# Reading a nanobody interface on a glutamine amidotransferase domain

The target is a CobB/CobQ-like glutamine amidotransferase domain-containing protein from an Actinomycetes bacterium, and the binder is a nanobody. Residues are numbered sequentially along each chain as shown.

Target sequence: MIRLLELYPEHLNLNGDRGNLVVLQRRLEWAAIEVQVSSYRPGESLGSEAPDFVLLGHGSPAAWRQIYADLARIAPTLQSWIDGSTQMLAVSSGFAALHGLIRGLPTEVNKVPRISKFEVAEFENGQVVGYKNTDLDLPTLERFGNLIGTVLHGPILAKNTQFTSDLIGLMMNGQTKNLDLSPAISRYAEDACKLAIELSSE

Starting nanobody: EVQLVESGGGVVQPGGSLRLSCVASRIKSGFFVMAWYRQTPGNQRDWLATIDDPSSTYYADSVKGRFTVSRDNAKNTVYLQMNSLRPEDTALYYCRDVESFYWGQGTLVTVSS

Folding the sequences together gives this model.
């Protein structure tokens, strides 16, 4: 069973970042992998079990005003999880918020003129595409151990089937060699994801 | 633009106390969610404490019981009271505005005899 955790879904759904979680869930279920999805809200207790995946999405300045202190409080637990085997994706302001809270990230995040365009980023096993809409000088897409930080939206996991497959491989400790990740199955996952994005976004 | 100015740093003996201030200007919302960090040379900035609105406070384990964050909204100021200081607390201390992600310039605290 694979455990997916979304942080602050009621605050961090600007630009539909929860679509990343939906895509991941559908891809795993299509591969006949049992999935448990949980949500974390401000003030709650994190469970004792580390999840396999954590999503920290993008939110408005007002959202961050409400949740930042809580993120800072739970950050040592998040650090412990990603130091283990937990994979994490942090998007835009979520990526910015982790600077200074999670080890190994650059310490400064400065504002720059807003960039709003589709972009192709080189990453590990190929190219990753997404919509870059940011006024922060963050890396477009970068791995910091088990954490991936990005300013690419789309959602990125829907637009990049190989990137998503590689992430699933990491979540399963490379035990995907015998899983059916065929293009036909991946296409069904993409079609289901497009519908889920439409239902979960604006 | 938010402008942040830290002050109150200095040299203190082990076991001593200091109170840092972070004055913020040009805040749109009329209240602040502010965080304190510190940085030693060659290392990343480490989170220490956060105060939200209306005044809930949160602390890193390394400073719980020794540091206290507080605010004076009339002065647009957040404070960090540091007690029982240790040589390991020697660092450049920063405040950060959570909404804008801006940093102050930092104020130096040196704990040595």
């Amino acid at each position: 069973m694979i455990r997916l955790l979304e942080l602050y879904p009621e605050h961090l759904n600007l630009n539909g970042d929860r679509g990343n979680l939906v895509v991941l869930q559908r891809r795993l279920e299509w591969a006949a992998i049992e999935v448990q999805v949980s949500s974390y809200r401000p003030g709650e207790s994190l469970g004792s079990e580390a999840p396999d995946f954590v999503l920290l999405g993008h939110g408005s300045p007002a959202a961050w005003r409400q949740i930042y202190a809580d993120l800072a409080r739970i950050a040592p637990t998040l650090q412990s999880w990603i130091d283990g085997s937990t994979q994490m994706l942090a998007v835009s302001s979520g990526f910015a918020a982790l600077h200074g809270l999670i080890r190994g990230l650059p310490t400064e995040v400065n504002k720059v003129p807003r960039i709003s365009k589709f972009e192709v980023a080189e990453f590990e096993n190929g190219q990753v595409v997404g919509y870059k809409n940011t006024d922060l000088d963050l890396p477009t897409l970068e791995r910091f151990g088990n954490l991936i930080g990005t300013v690419l939206h789309g959602p990125i996991l829907a637009k990049n089937t190989q990137f998503t497959s590689d992430l699933i491989g990491l979540m399963m400790n490379g035990q995907t060699k015998n899983l059916d990740l065929s293009p036909a199955i991946s296409r069904y996952a993409e079609d289901a994801c497009k519908l889920a994005i439409e239902l979960s976004s604006e | 633009e938010v402008q942040l100015v830290e002050s109150g740093g200095g040299v203190v003996q082990p076991g001593g106390s200091l109170r840092l201030s972070c004055v913020a200007s040009r805040i749109k919302s009329g209240f602040f969610v502010m965080a304190w960090y510190r940085q030693t040379p060659g290392n990343q900035r480490d989170w220490l404490a956060t105060i939200d609105d209306p005044s809930s406070t949160y602390y890193a384990d390394s400073v719980k019981g020794r540091f206290t964050v507080s605010r004076d909204n009339a002065k647009n100021t957040v404070y960090l009271q540091m007690n029982s200081l240790r040589p390991e607390d020697t660092a450049l201390y920063y405040c950060r505005d959570v909404e804008s992600f801006y940093w102050g310039q930092g104020t130096l605290v040196t704990v040595s005899s």

## The site

The nanobody sits on a target surface built from helix residues, including Trp64, Arg65, Tyr68, Ala69 and Ala72, and from loops around Gly100, Thr107 and Lys111. It is a mixed surface: aromatic and small apolar patches, with positive charge at Arg65 and Lys111.

In the starting model, the binder's CDR3 covers much of the helix. Its Glu99 forms a salt bridge with target Arg65, Val98 rests on Trp64 and Tyr68, and Phe101 reaches toward Ala96. Framework residues Tyr37, Gln44, Arg45 and Trp47 hold the loop side.

Every structure and every binding effect described here comes from computation, not from measurement. Each variant is compared with the reference, meaning the best design so far.

## Across the helix face, from CDR1 to CDR3

Problem: What happens with Ala35Ser/Asp52Phe/Ser100Arg/Tyr102Phe, which touches all three binding loops?

Solution: This variant comes out behind in the prediction, and the starting design remains the reference. There, Tyr102 lies against target Lys111, while Ala35 and Asp52 only graze Tyr68 and Ala69. The variant's placement is too uncertain to read new contacts. One possible strain is the large, apolar phenylalanine replacing a small, charged aspartate.

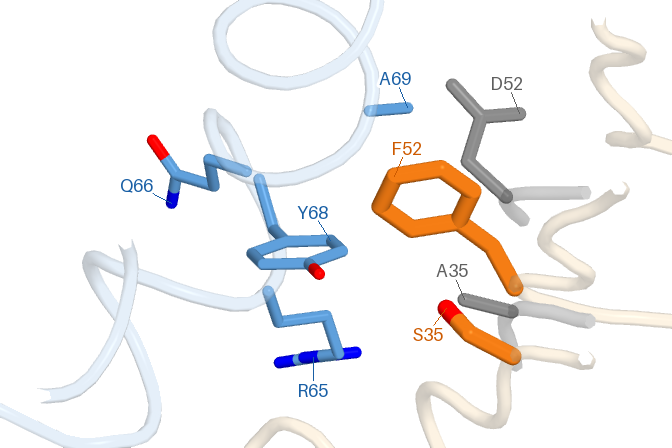
Close-up of Asp52Phe and Ala35Ser near target Arg65, Gln66, Tyr68 and Ala69, with old side chains in gray, new ones in orange and target residues in blue. Dashes in these pictures mark polar contacts in a single prediction; the text goes by what most predictions agree on, which may be fewer bonds.

Problem: Can Phe32Tyr/Asp53Glu/Tyr58Ala/Phe101Tyr, spread over the same three loops, improve the fit?

Solution: It is predicted to be strongly beneficial and becomes the new reference. Tyr32 now packs against target Arg65. Glu53 gains a backbone-to-backbone hydrogen bond with Arg65 and another hydrogen bond to Gln66. Ala58 keeps Ala69 and Arg73 and adds Ala72. Residue 101 leaves Trp64 and Ser93 for Val109, Lys111 and Leu136, keeping Ala96. Tyrosine's polar hydroxyl probably suits these mixed surroundings better than phenylalanine, though the four substitutions cannot be ranked separately.

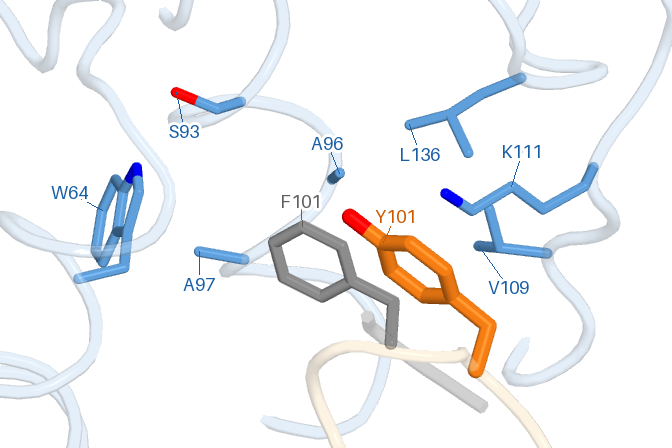
Close-up of Phe101Tyr with target Trp64, Ser93, Ala96, Ala97, Val109, Lys111 and Leu136.

Problem: Does more bulk help, as in Ser29Val/Ser56His/Val98Phe/Ser100Tyr?

Solution: The variant falls far behind in the prediction, so the reference is unchanged. In that reference, Val98 packs on target Tyr68, while the three serines make only slight contact with Arg65, Ala69 and Lys111. No dependable placement emerges for the variant. Crowding from the larger side chains is a plausible cause, but not one the model shows.

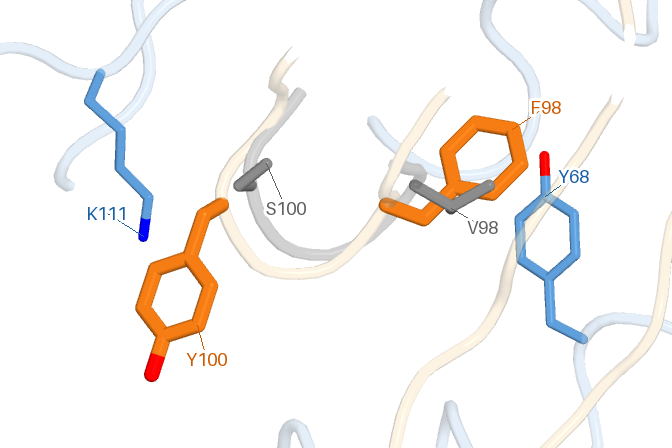
Close-up of Val98Phe and Ser100Tyr beside target Tyr68 and Lys111.

## The CDR2 turn beside Arg65

Problem: Asp52Asn/Pro54Ser removes a charge and a proline from CDR2. Does the turn need them?

Solution: The pair is predicted to be neutral, and the reference stays in place. Asp52 gives up its hydrogen bond to the backbone of target Ala69, and Glu53 loses its contacts with Arg65 and Gln66. Meanwhile, framework Tyr37 gains a hydrogen bond to Tyr68, and Arg45 packs on Thr107. These gains may offset the losses.

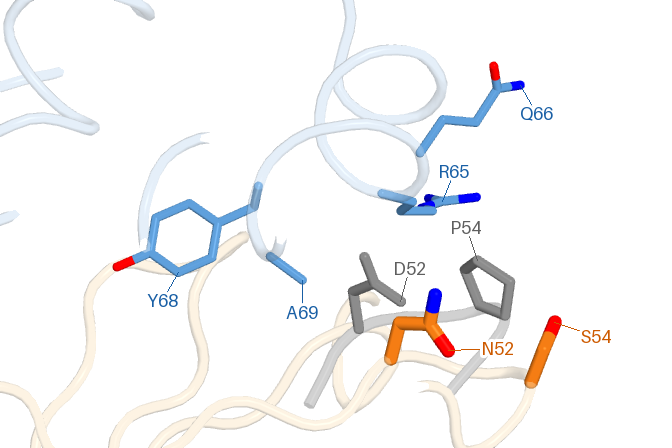
Close-up of Asp52Asn and Pro54Ser near target Arg65, Gln66, Tyr68 and Ala69.

Problem: What if the turn becomes more acidic while CDR1 gains an apolar group, in Ser29Asp/Val33Ile/Glu53Asp/Pro54Asp?

Solution: This one is computed to be highly unfavorable, and the reference holds. Ile33 keeps Val33's packing on target Arg65 and Tyr68. Asp53, however, loses every steady contact that Glu53 made with Arg65 and Gln66. Aspartate's shorter side chain may reach less well, but the other substitutions could also contribute.

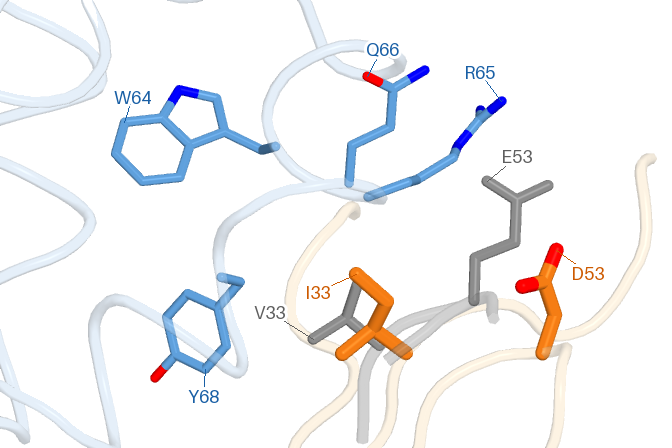
Close-up of Val33Ile and Glu53Asp near target Trp64, Arg65, Gln66 and Tyr68.

Problem: How does Pro54Asp/Val98Leu fare, with one substitution in the CDR2 turn and one in CDR3?

Solution: It is predicted to be strongly deleterious and is not carried forward. Leu98 still packs on target Tyr68, and its backbone even adds a hydrogen bond there. On the other side, Glu53 loses its hydrogen bonds to Arg65 and Gln66, and Tyr37 loses one to the backbone of Gly100. Asp54 may disturb the turn, though Leu98 cannot be cleared of blame.

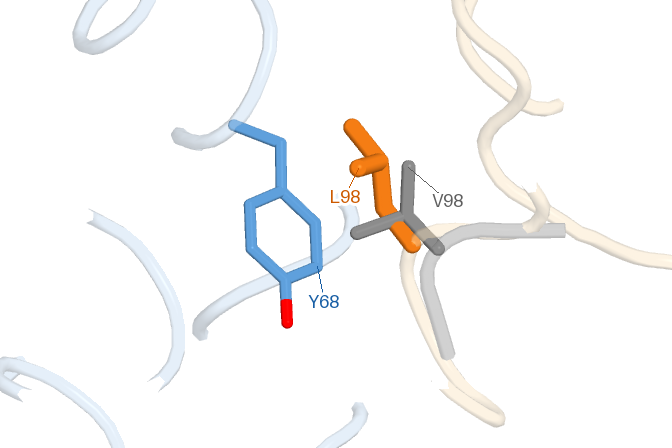
Close-up of Val98Leu against target Tyr68.

## The CDR3 tip

Problem: Can Glu99Tyr/Tyr101Asn replace the charge and the aromatic ring at the tip?

Solution: The prediction puts this variant far behind, leaving the reference as it was. Glu99 pairs with target Arg65, and Tyr101 packs on Ala96, Val109, Lys111 and Leu136. The new arrangement cannot be placed reliably. Since tyrosine carries no negative charge, the salt bridge to Arg65 cannot survive, which probably hurts.

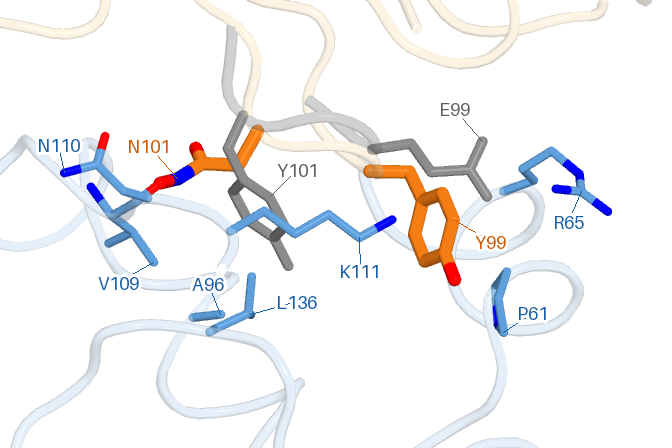
Close-up of Tyr101Asn and Glu99Tyr near target Pro61, Arg65, Ala96, Val109, Asn110, Lys111 and Leu136.

Problem: With Glu99 left alone, does Tyr32Trp/Tyr101Ser work?

Solution: It too is computed to be very unfavorable, and the reference stands. Tyr32 packs on target Arg65 in the reference, and Tyr101 fills the patch around Ala96 and Leu136. The variant has no trustworthy placement. Serine is much too small to cover what tyrosine covers, a likely weakness, while the part played by Trp32 is unresolved.

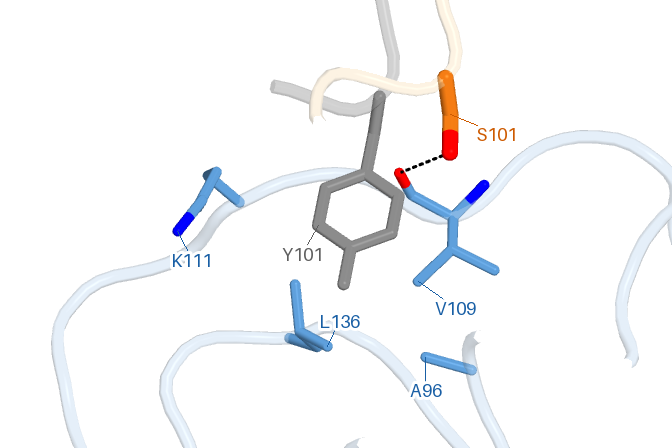
Close-up of Tyr101Ser near target Ala96, Val109, Lys111 and Leu136.

## Positions 33, 50 and 52 over the helix

Problem: Val33Ile/Thr50Ile enlarges two side chains facing the helix, one in CDR1 and one in CDR2. Is there room?

Solution: The pair comes out ahead in the prediction and sets a new reference. Ile33 keeps target Arg65 and Tyr68 and adds Trp64. Ile50 keeps Tyr68 and Ala69 and adds Ala72. Greater apolar contact with this largely apolar patch is the likely benefit, shared between two substitutions that were not tested apart.

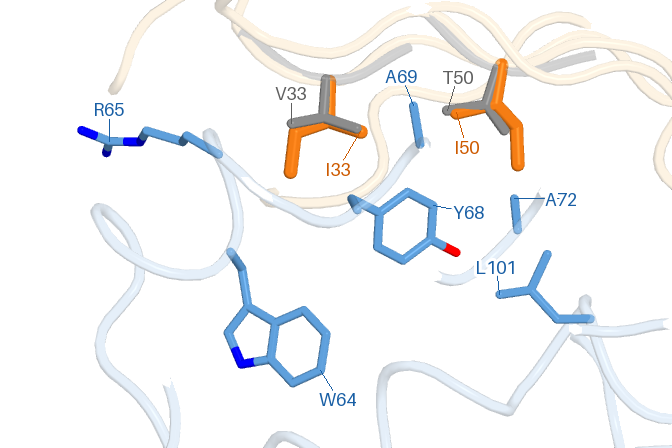
Close-up of Thr50Ile and Val33Ile near target Trp64, Arg65, Tyr68, Ala69, Ala72 and Leu101.

Problem: What does Asp52Ser/Ser100Asn do, with a small polar residue in CDR2 and a slightly larger one in CDR3?

Solution: It is predicted to be beneficial, and the reference moves again. Asp52's hydrogen bond to the backbone of target Ala69 gives way to one from Ser52 to the backbone of Arg65. Asn100 makes slight contact with Lys111. Glu53 loses its hydrogen bonds to Arg65 and Gln66, so the gain is not simply a matter of more contacts. Small, polar Ser52 seems to suit the spot.

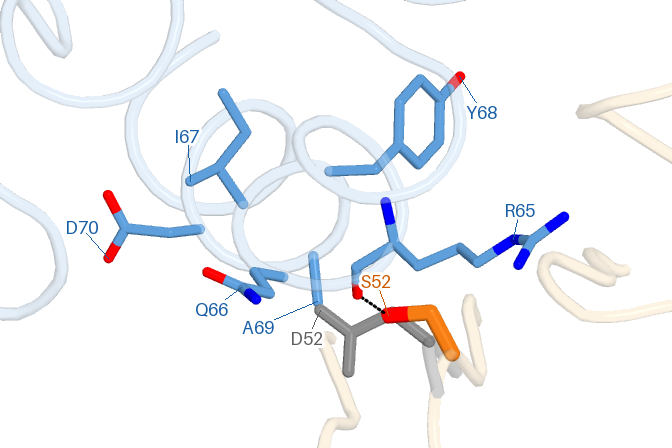
Close-up of Asp52Ser near target Arg65, Gln66, Ile67, Tyr68, Ala69 and Asp70.

## Three loops around Tyr68

Problem: Could Glu53Phe/Ala58Pro/Val98Ile/Glu99Arg, in CDR2 and CDR3, be tolerated?

Solution: The variant is predicted to be severely deleterious, so the reference is kept. Before the change, Ala58 packs on target Ala69, Val98 on Tyr68, and Glu99 pairs with Arg65. Afterward, no placement is reliable. Arg99 would set positive charge against positive Arg65, a probable source of repulsion, among three other changes.

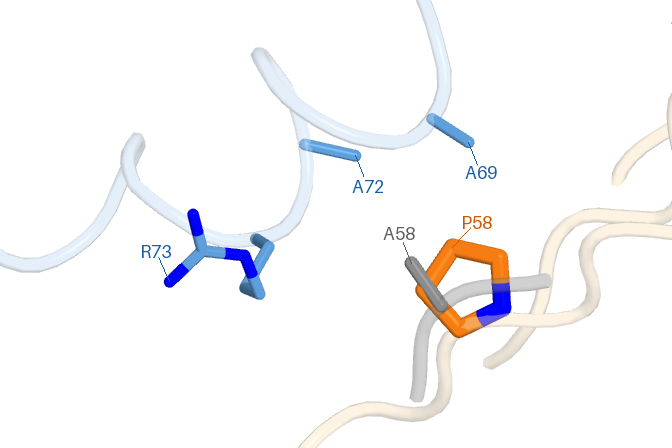
Close-up of Ala58Pro near target Ala69, Ala72 and Arg73.

Problem: Tyr32Leu/Ile33Met/Arg96Tyr/Val98Pro reworks CDR1 and CDR3. Do they adapt?

Solution: This combination lands far behind in the prediction, and the reference does not change. Leu32 loses the packing on target Arg65, Met33 drops Trp64, and Tyr96 gives up Arg96's hydrogen bond to the backbone of His99. Pro98 still packs on Tyr68, and Glu99 adds Pro61. The lost polar and aromatic contacts probably outweigh that addition.

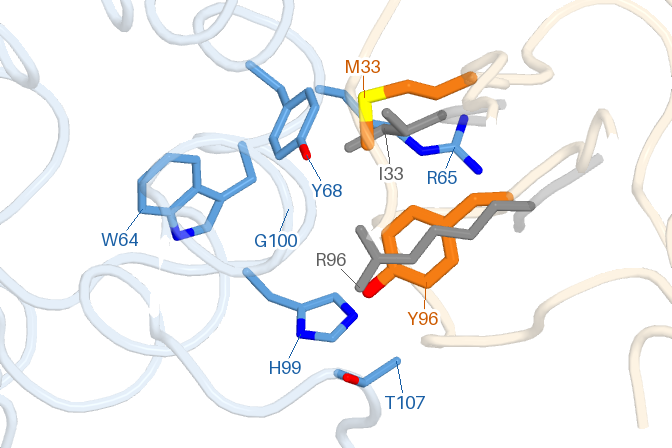
Close-up of Ile33Met and Arg96Tyr near target Trp64, Arg65, Tyr68, His99, Gly100 and Thr107.

Problem: What about Ile33Lys/Asn100Phe, a charge in CDR1 and a ring in CDR3?

Solution: It is computed to be extremely unfavorable, and the reference remains. Ile33 packs on target Trp64, Arg65 and Tyr68, while Asn100 only skims Lys111. The variant cannot be positioned with confidence. Lys33 would bring positive charge close to Arg65, a likely clash of charge, although Phe100 may matter as well.

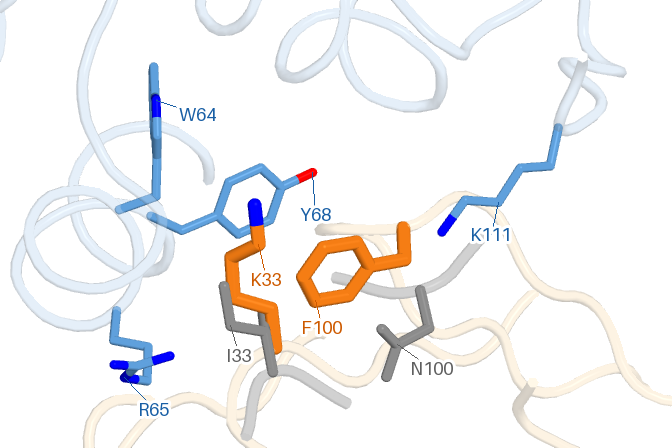
Close-up of Ile33Lys and Asn100Phe near target Trp64, Arg65, Tyr68 and Lys111.

## The Arg65 and Tyr68 patch

Problem: Does Ser56Thr/Glu99Gly keep its hold, with a CDR2 methyl gained and a CDR3 side chain removed?

Solution: The variant is predicted to be deleterious, and the reference persists. Thr56 packs more firmly on target Ala69, and framework Trp103 picks up Glu108. Gly99, though, has no side chain to pair with Arg65, and Ser52 loses its hydrogen bond there. The missing salt bridge is the likeliest cost.

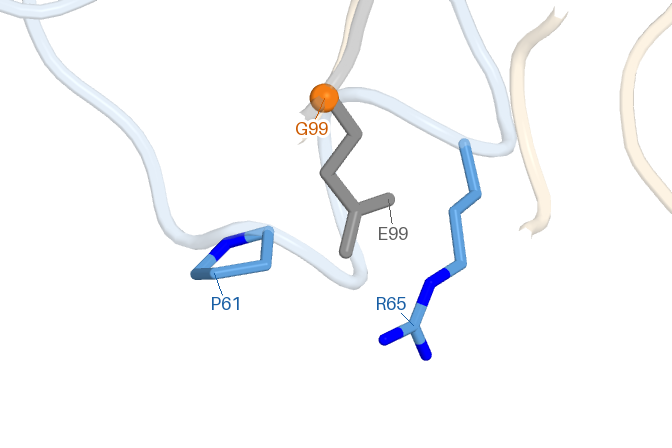
Close-up of Glu99Gly near target Pro61 and Arg65.

Problem: Ile50Leu/Val98Phe keeps both positions apolar. Is that enough?

Solution: No; it trails far behind in the prediction, and the reference is retained. Leu50 still packs on target Tyr68 and Ala69, and Phe98 stays on Tyr68 while adding Ala97. These contacts do not explain the drop. Side-chain shape may matter here as well as polarity.

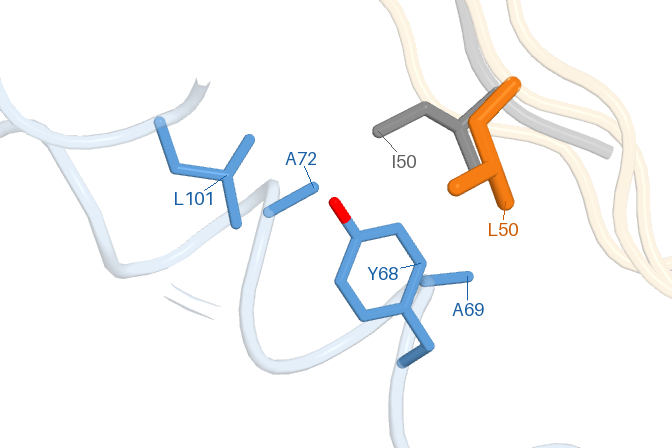
Close-up of Ile50Leu near target Tyr68, Ala69, Ala72 and Leu101.

Problem: Would Tyr32Asp/Ile50Val/Ser56Tyr/Arg96Tyr profit from a new negative charge near Arg65?

Solution: This variant is computed to be unfavorable, so the reference carries through. Asp32 does form a salt bridge with target Arg65, and Val50 keeps Tyr68 and Ala69. But Tyr96 loses Arg96's hydrogen bond to the backbone of His99, and Tyr56 makes only light contacts. The lost hydrogen bond may outweigh the added charge pair.

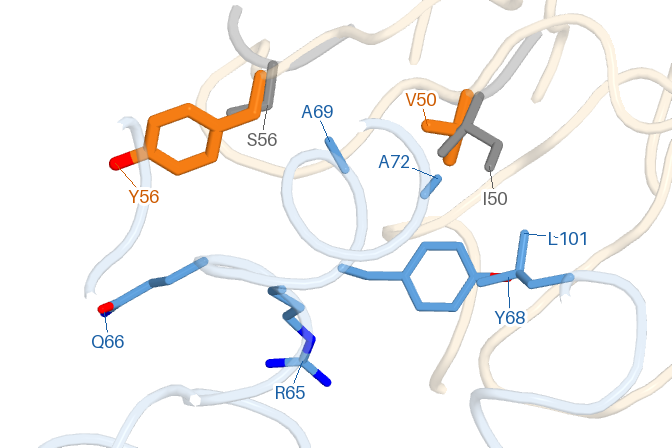
Close-up of Ile50Val and Ser56Tyr near target Arg65, Gln66, Tyr68, Ala69, Ala72 and Leu101.

## The final design

The best design is the reference set by Asp52Ser/Ser100Asn, which also carries Phe32Tyr/Asp53Glu/Tyr58Ala/Phe101Tyr and Val33Ile/Thr50Ile. It is predicted to be far better than the start.

Final nanobody: EVQLVESGGGVVQPGGSLRLSCVASRIKSGFYIMAWYRQTPGNQRDWLAIISEPSSTAYADSVKGRFTVSRDNAKNTVYLQMNSLRPEDTALYYCRDVENYYWGQGTLVTVSS

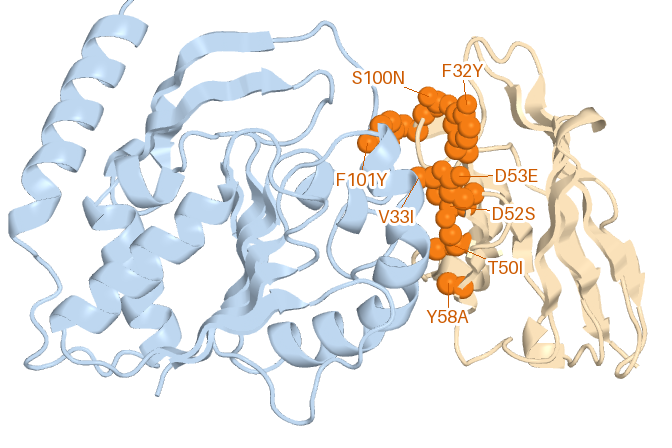
The whole final complex, with the target in pale blue, the binder in pale orange and the side chains that differ from the start as orange spheres.

## What this target wants from a binder

The predictions favor an apolar center flanked by well-placed polar groups. Over target Trp64, Tyr68 and Ala69, isoleucine at binder positions 33 and 50 does best, with valine at 98. Phenylalanine, leucine, isoleucine and proline at 98 all appear in variants that fall far behind, always alongside other substitutions.

Target Arg65 calls for negative charge at position 99: tyrosine, arginine and glycine there all accompany losses. Tyr32 adds packing on Arg65, and Ser52 a hydrogen bond to its backbone. A new acid at 32 does not rescue its variant, so charge alone is not enough.

At 101, tyrosine suits the pocket of Ala96, Val109, Lys111 and Leu136, while asparagine and serine appear only in poor variants. Arg96 is worth keeping for its hydrogen bond to the backbone of His99, and small Ala58 for its fit against Ala69. Framework Tyr37, Gln44, Trp47 and Trp103 support the loop side.

The predictions advise against positive charge near Arg65, bulky residues at 100, and aspartate at 54. Because every variant combines substitutions, these are leanings for single positions, not proofs.